Student: The target is a HicB-like antitoxin domain-containing protein from Candidatus Brocadiales, possibly just one domain of it: MDVQIEPKMAITGFLDLPEIEKIRLDFLITYESNEFYIRCLDFGIMSCGKNINECKVNIQEAILIYLEDLPEGHSLFNPSPSKYWQIFSELRCQSEQKDGREISFKERKAIEAVLQRKDGVVLQYA

The starting binder is a nanobody: QVQLVESGGGLVQAGGSLRLSCAASGFTSRIYVMAWYRQAPGKEREWVAAIASIRDLTRYADSVKGRFTISRDNAKNTVYLQMNSLKPEDTAVYYCNVRRLGLSSSGPRYWGQGTQVTVSA

Predicted starting complex, target first:
């Protein structure tokens, strides 16, 4: 039985390797079965939490564990299934379409109401 | 509690080689970047080379590319800098540091006390 996945947020973050490079990581936050889930799409790992901020904290720990357990010679990247990348892309596209209109939404009431539904917020290239 | 100890410095003639070591203790993270910096008298400290604990990703300053090789021994939390074809301008105190990997930002840097490398003409 497929659980209904409610897309919430597409986030870009980075794994910072000082003096070497920053590795871009894409994250998808969804609401599923009364919990928030966060997926690191590049590594194919996930965590959950009671809210979006808890998810952000928990995925950092999951990333560290993933990296510590990564066998020598294996690829750093283990991408999530394409359906999650598609959801991510749709959220990103919706945010880009809303930037012109969302300026008015953000300035009026969208900001405080949208904190639940920052579905269109894209941490573009950050 | 984190301690970094550099070793392997000394006096060498131009064209010669040295191998520096940096041993970390009290640093329990297995996901980090270690880097070498150097500071010549009257100059600012400059970055030389870096290596990440994950997949041994490396990067070098242009001034040392092809002459220096950074490597690490995962089992010992030790990083090495093999310095070949040394020039008098490589004379400096060499420092290592380590930093935990972090999402969006890095943790604090921990520095060693340095080891002197002197390259005579």
């Amino acid at each position: 039985m497929d659980v209904q996945i409610e897309p919430k947020m597409a986030i870009t973050g980075f794994l910072d390797l000082p003096e070497i490079e920053k590795i871009r990581l894409d994250f998808l936050i969804t609401y599923e079965s009364n919990e928030f889930y966060i997926r690191c799409l590049d590594f194919g790992i996930m965590s959950c939490g009671k809210n979006i901020n808890e998810c952000k904290v928990n995925i950092q720990e999951a990333i560290l564990i993933y990296l510590e357990d990564l066998p020598e010679g294996h690829s750093l990247f283990n991408p999530s299934p394409s359906k999650y990348w598609q959801i991510f892309s749709e959220l990103r596209c919706q945010s880009e379409q809303k930037d012109g209109r969302e300026i008015s939404f953000k300035e009026r009431k969208a900001i405080e109401a949208v904190l639940q539904r920052k579905d269109g917020v894209v941490l573009q290239y950050a | 509690q984190v301690q970094l100890v550099e070793s392997g410095g000394g006096l060498v003639q131009a064209g010669g080689s040295l191998r520096l070591s940096c041993a970390a203790s009290g640093f329990t993270s297995r996901i980090y970047v270690m880097a070498w910096y150097r500071q010549a008298p009257g100059k600012e400290r400059e970055w030389v080379a870096a290596i990440a604990s994950i997949r041994d990703l490396t990067r070098y300053a242009d001034s040392v590319k092809g002459r220096f090789t950074i490597s690490r021994d995962n089992a010992k939390n030790t990083v090495y800098l093999q310095m070949n074809s040394l020039k008098p301008e490589d004379t400096a105190v060499y420092y290592c540091n380590v930093r935990r990997l972090g999402l969006s930002s890095s943790g604090p840097r921990y520095w060693g006390q340095g080891t002197q490398v002197t390259v005579s003409a």

Where do they meet?

Tutor: The site includes the target's stretch from Phe14 to Glu21, mostly strand, and a helix bearing Gln60, Ile63, Leu64, Leu67 and Glu68. It mixes hydrophobic and acidic side chains. Numbering runs sequentially along each chain, without an antibody scheme. All the structures and outcomes here are computed predictions, not measurements.

Student: The first step is G102A, in CDR3. The binder's Gly102 makes a backbone-to-backbone hydrogen bond with the target's Asp16. What happens?

Tutor: Affinity is expected to stay about the same, so the baseline, our best design so far, keeps glycine. Ala102 has no steady target contact, which suggests that this bond alone counts for little in the starting design.

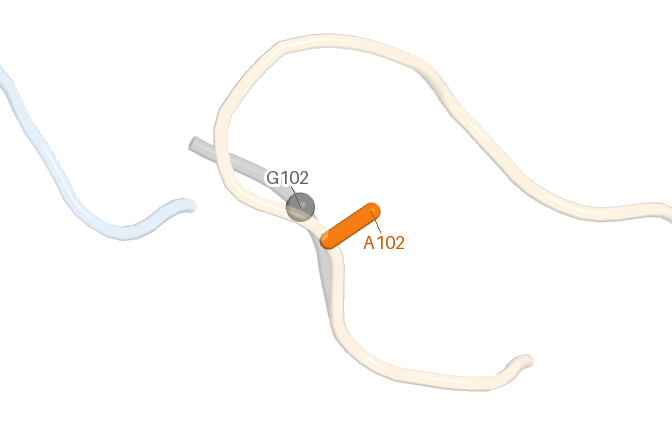
G102A, with no target residue near enough to draw; in the close-ups, old side chains are gray, new ones orange and target residues blue. In every panel, a dashed line is a polar contact in that particular model; a bond that most other predictions lack is treated as absent in the text.

Student: What about L101I? Next door in CDR3, Leu101 rests against the target's Leu15 and Leu17.

Tutor: This edit is expected to enhance affinity and joins the baseline. Ile101 touches the same leucines, so the contacts don't explain the gain. Isoleucine branches nearer the backbone and may suit an extended conformation beside the target's strand.

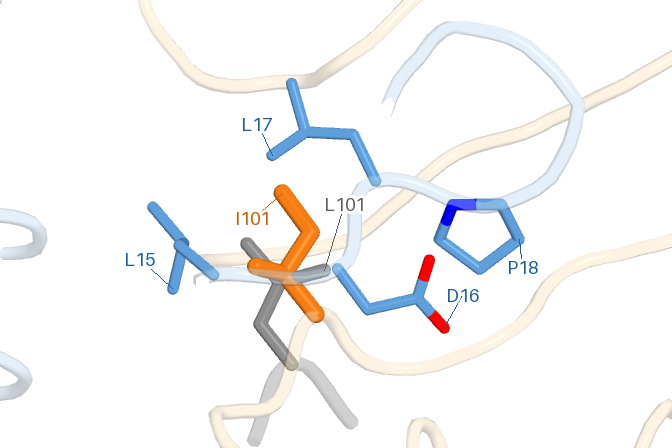
L101I with target residues Leu15, Asp16, Leu17 and Pro18.

Student: Now L57M and L103F together. Leu57 in CDR2 grazes the target's Leu17 and Ile20, while Leu103 in CDR3 lies against its Leu15, Gln60 and Ile63.

Tutor: The pair is expected to enhance affinity, and both edits carry forward. Met57 settles on Leu17. Phe103 keeps leucine's partners and adds the target's Phe14, Leu25 and Leu64, while the binder's Arg100 gains a salt bridge to Glu68. The ring plausibly fills the space between strand and helix better, but this step can't divide the credit.

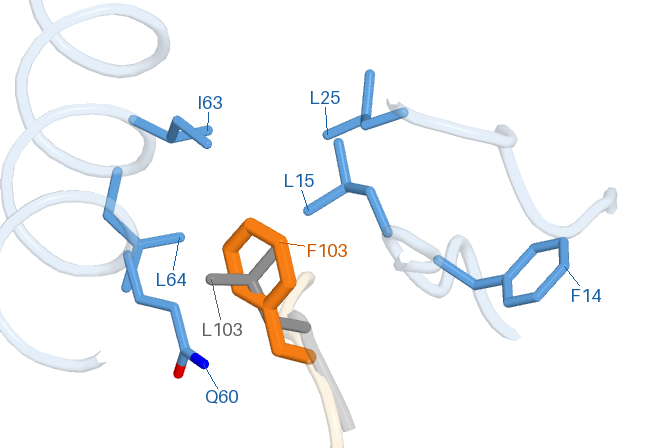
L103F with target residues Phe14, Leu15, Leu25, Gln60, Ile63 and Leu64.

Student: How does I54E fare? Ile54, in CDR2, touches the target's Leu17.

Tutor: It is expected to reduce affinity sharply, and no reliable binding arrangement emerges. Glutamate would probably have to shed water beside leucine, with nothing to compensate its charge. Ile54 stays.

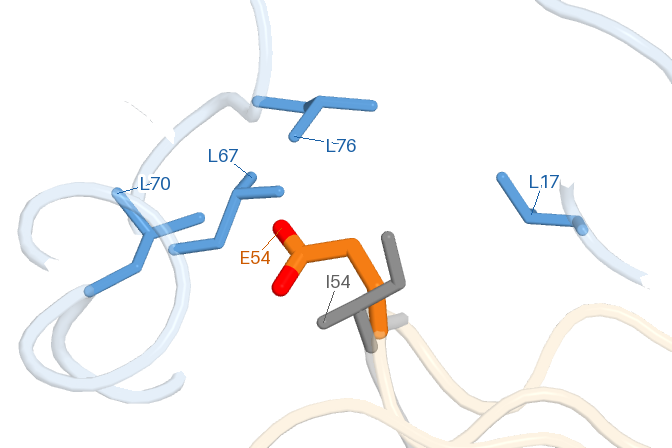
I54E laid onto the earlier pose, with target residues Leu17, Leu67, Leu70 and Leu76.

Student: And I101G, where the binder's isoleucine covers the target's Leu15 and Leu17?

Tutor: Expect greatly reduced affinity, with no dependable model of the complex. Glycine removes the side chain and loosens the backbone. Since leucine also makes these contacts, hydrophobic bulk seems the basic need, with shape a refinement.

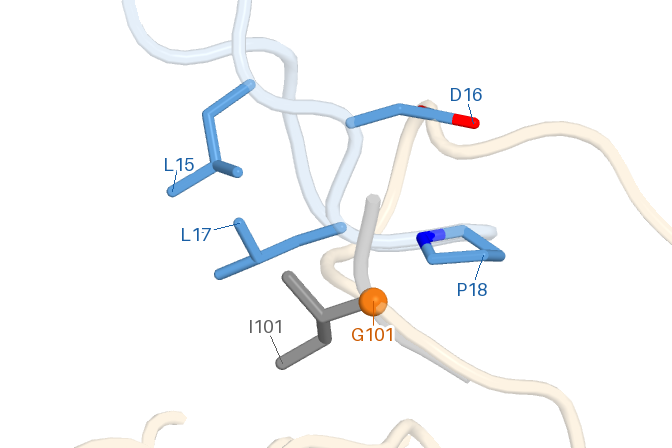
I101G laid onto the earlier pose, with target residues Leu15 through Pro18.

Student: Next is A52Y. In CDR2, Ala52 only brushes the target's Leu17 and Ile20.

Tutor: Tyrosine is expected to reduce affinity severely, leaving the binder's placement uncertain. Light contact needn't mean spare room, and the ring may simply not fit.

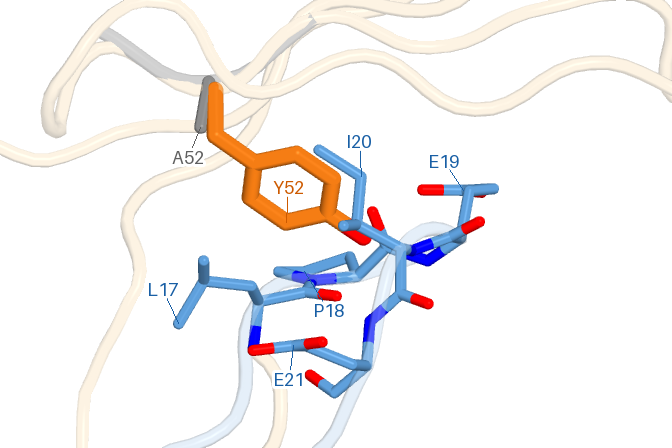
A52Y laid onto the earlier pose, with target residues Leu17 through Glu21.

Student: What does R30V do? Arg30 in CDR1 hydrogen-bonds to the backbone of the target's Glu68 and forms a salt bridge with its Asp69.

Tutor: It is expected to reduce affinity, so arginine remains. Val30 leans on Glu68, but its side chain can make neither polar interaction, and the binder's Arg100 loses its bridge to Glu68 too. This acidic end of the helix appears to prefer a positive hydrogen-bond donor.

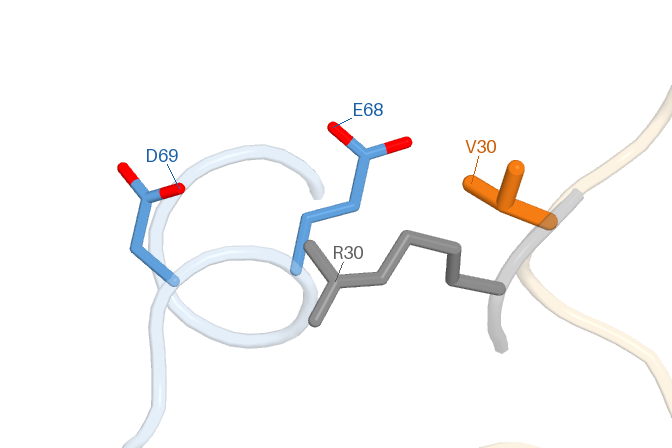
R30V with target residues Glu68 and Asp69.

Student: Take V33Y with A52V. Val33 in CDR1 sits against the target's Leu17, Pro18 and Ile20, and Ala52 lightly touches Leu17 and Ile20.

Tutor: Together they are expected to reduce affinity greatly, and the complex can't be modelled with confidence. Both add bulk over the same patch, so crowding is plausible, though either could be responsible.

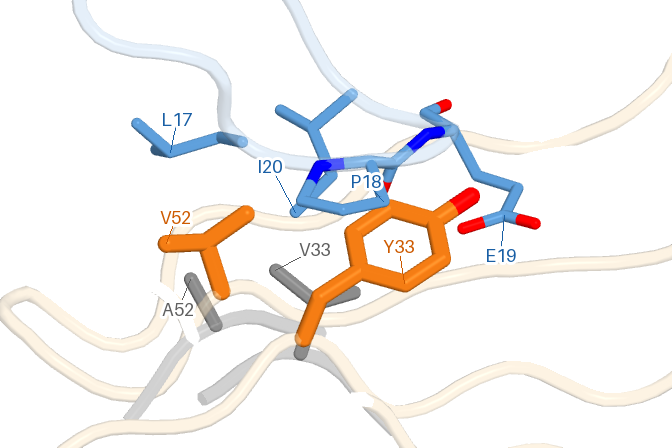
V33Y and A52V laid onto the earlier pose, with target residues Leu17 through Ile20.

Student: What of G102L, replacing the glycine whose backbone bonds to the target's Asp16?

Tutor: Leucine is expected to reduce affinity. It merely skims Leu15 and Asp16, without the backbone bond. The binder's Phe103 gains the target's Phe27 but loses Leu25 and Leu64, and the Arg100 bridge disappears. Alanine lost the same bond at no apparent cost, albeit on an earlier baseline, so the disturbed neighbors may matter more.

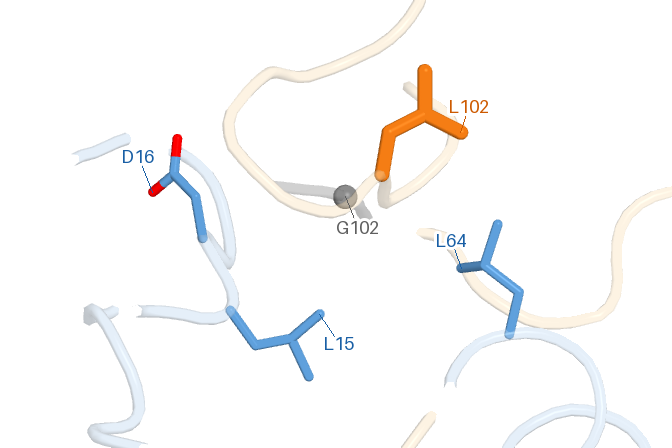
G102L with target residues Leu15, Asp16 and Leu64.

Student: And G102K, at that same glycine opposite the target's Asp16?

Tutor: Here too the edit is expected to reduce affinity. Despite its charge, Lys102 forms no salt bridge with Asp16, only grazing it and Leu15. The backbone bond and Arg100 bridge go, and the binder's Phe103 slips off Leu15 and Leu64. A long side chain probably unsettles the loop.

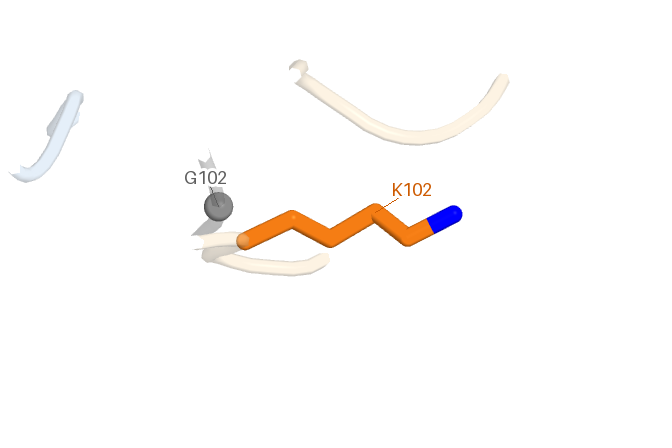
G102K with the old binder laid onto the new pose and no target residue near enough to draw.

Student: Now A52V with G102N. The binder's Ala52 skims the target's Leu17 and Ile20, and Gly102 has its backbone bond to Asp16.

Tutor: This combination is expected to reduce affinity steeply. Asn102 keeps the bond and Val52 meets Ile20, but the binder's Arg30, Ile31 and Tyr37 lose contacts with Glu68, Leu67 and Glu19, respectively. Its Ile54 gains Leu67, and its Arg72 bridges to the target's Glu72, though that glutamate also lies near the binder's like-charged Asp56. Every variant enlarging Ala52 fares badly, hinting at tight space, but valine never appears alone.

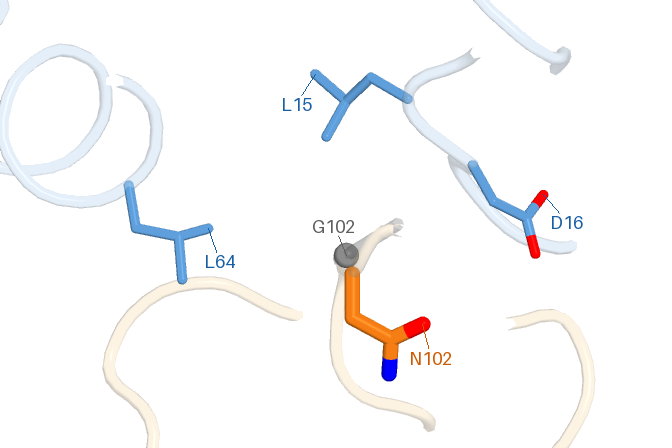
G102N with target residues Leu15, Asp16 and Leu64.

Student: How about R55M? Arg55 in CDR2 makes only glancing contact with the target's His74, Ser75 and Leu76.

Tutor: Methionine is expected to enhance affinity and enters the baseline. It nestles against Leu76, likely a better partner for a nonpolar chain than for a charged one. Elsewhere, the binder's Arg30 gains a hydrogen bond to the backbone of Leu70, and Ala52 closes onto Leu17.

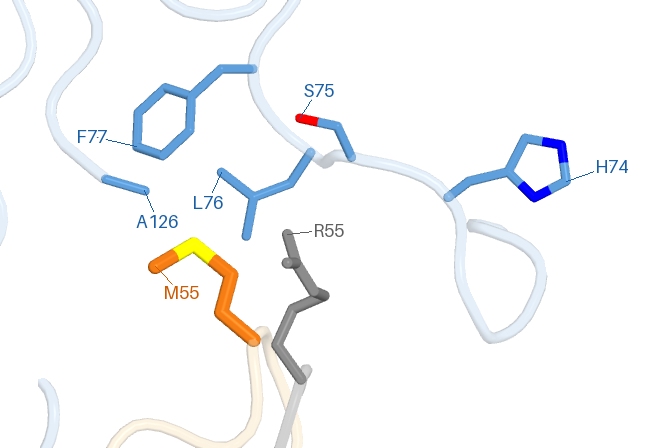
R55M with target residues His74, Ser75, Leu76, Phe77 and Ala126.

Student: Then F103I. The binder's Phe103 contacts the target's Phe14, Leu15, Leu25, Gln60, Ile63 and Leu64.

Tutor: That is expected to reduce affinity. Ile103 retains only Gln60 and Ile63. The binder's Ser106 picks up Pro18, but its Ser29 and Arg30 lose hydrogen bonds at the target's Glu68 and Leu70. This single edit supports a role for the ring's size and shape, beyond hydrophobicity alone.

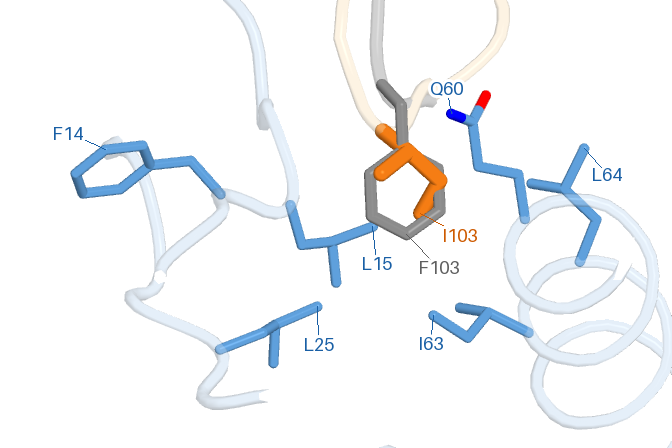
F103I with target residues Phe14, Leu15, Leu25, Gln60, Ile63 and Leu64.

Student: What follows from R59N? Arg59 in CDR2 hydrogen-bonds to the backbone of the target's Glu19 and Ile20, and lies along Ile20.

Tutor: The edit is expected to reduce affinity by a wide margin. Asn59 keeps the Glu19 bond and Ile20 packing but loses the Ile20 bond. The binder shifts, separating its Tyr37 from Glu19, Ala52 from Leu17 and Arg100 from Glu68. Arginine's reach may help hold the whole orientation.

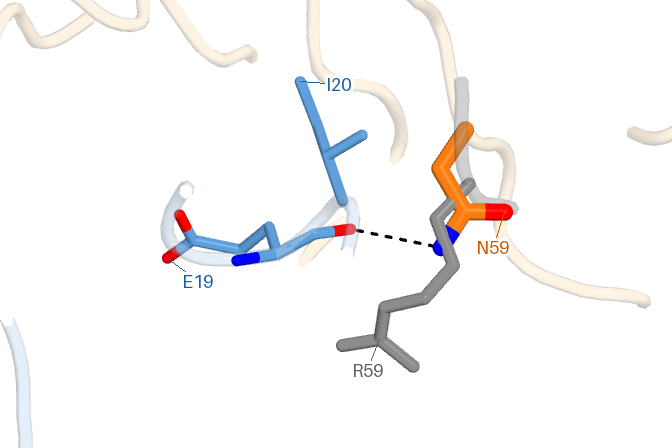
R59N with target residues Glu19 and Ile20.

Student: And I31S? In CDR1, Ile31 presses against the target's Leu64, Leu67 and Glu68.

Tutor: Serine is expected to reduce affinity drastically, with no trustworthy pose. Being small and polar, it probably leaves the helix's leucines poorly covered.

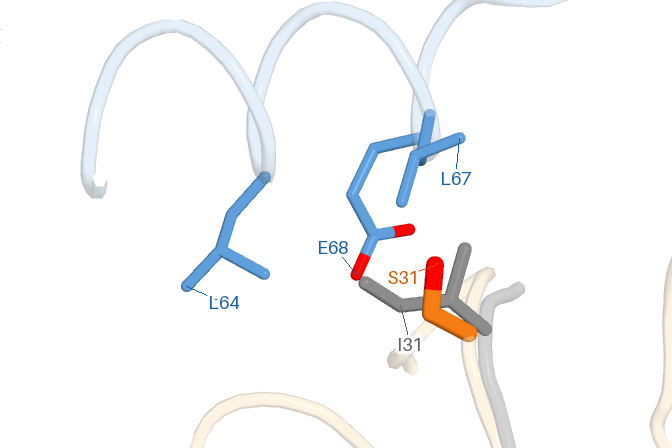
I31S laid onto the earlier pose, with target residues Leu64, Leu67 and Glu68.

Student: Which design comes out best?

Tutor: The one carrying R55M, L57M, L101I and L103F: QVQLVESGGGLVQAGGSLRLSCAASGFTSRIYVMAWYRQAPGKEREWVAAIASIMDMTRYADSVKGRFTISRDNAKNTVYLQMNSLKPEDTAVYYCNVRRIGFSSSGPRYWGQGTQVTVSA

Its predicted affinity is far higher than the starting design's, though confidence in the modelled interface is moderate.

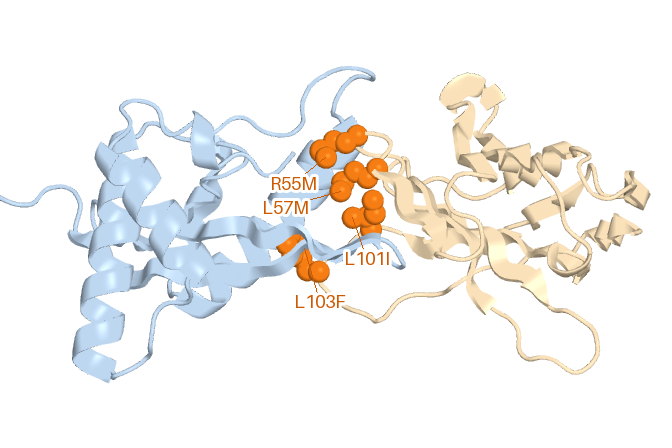
The final complex, with the target pale blue, the binder pale orange and the changed side chains as orange spheres.

Student: So what does this target want from a binder?

Tutor: The predictions favor well-fitted hydrophobic side chains: the binder's Phe103 between strand and helix, Ile101 on Leu15 and Leu17, Ile31 on Leu64 and Leu67, Ile54 on Leu17 and Leu76, and Met55 on Leu76. Met57's own contribution is unresolved. Around these, they favor Arg30 and Arg59 bonding to the target's backbone. The binder's Arg100 also pairs with Glu68, and its Tyr37 and Arg109 with Glu19, though no edit tests them directly.

They argue against an acid at binder position 54, shrinking 31, 59, 101 or 103, valine at 30, and long side chains at 102. They also favor keeping Ala52 small and, less certainly, leaving Val33 as it is.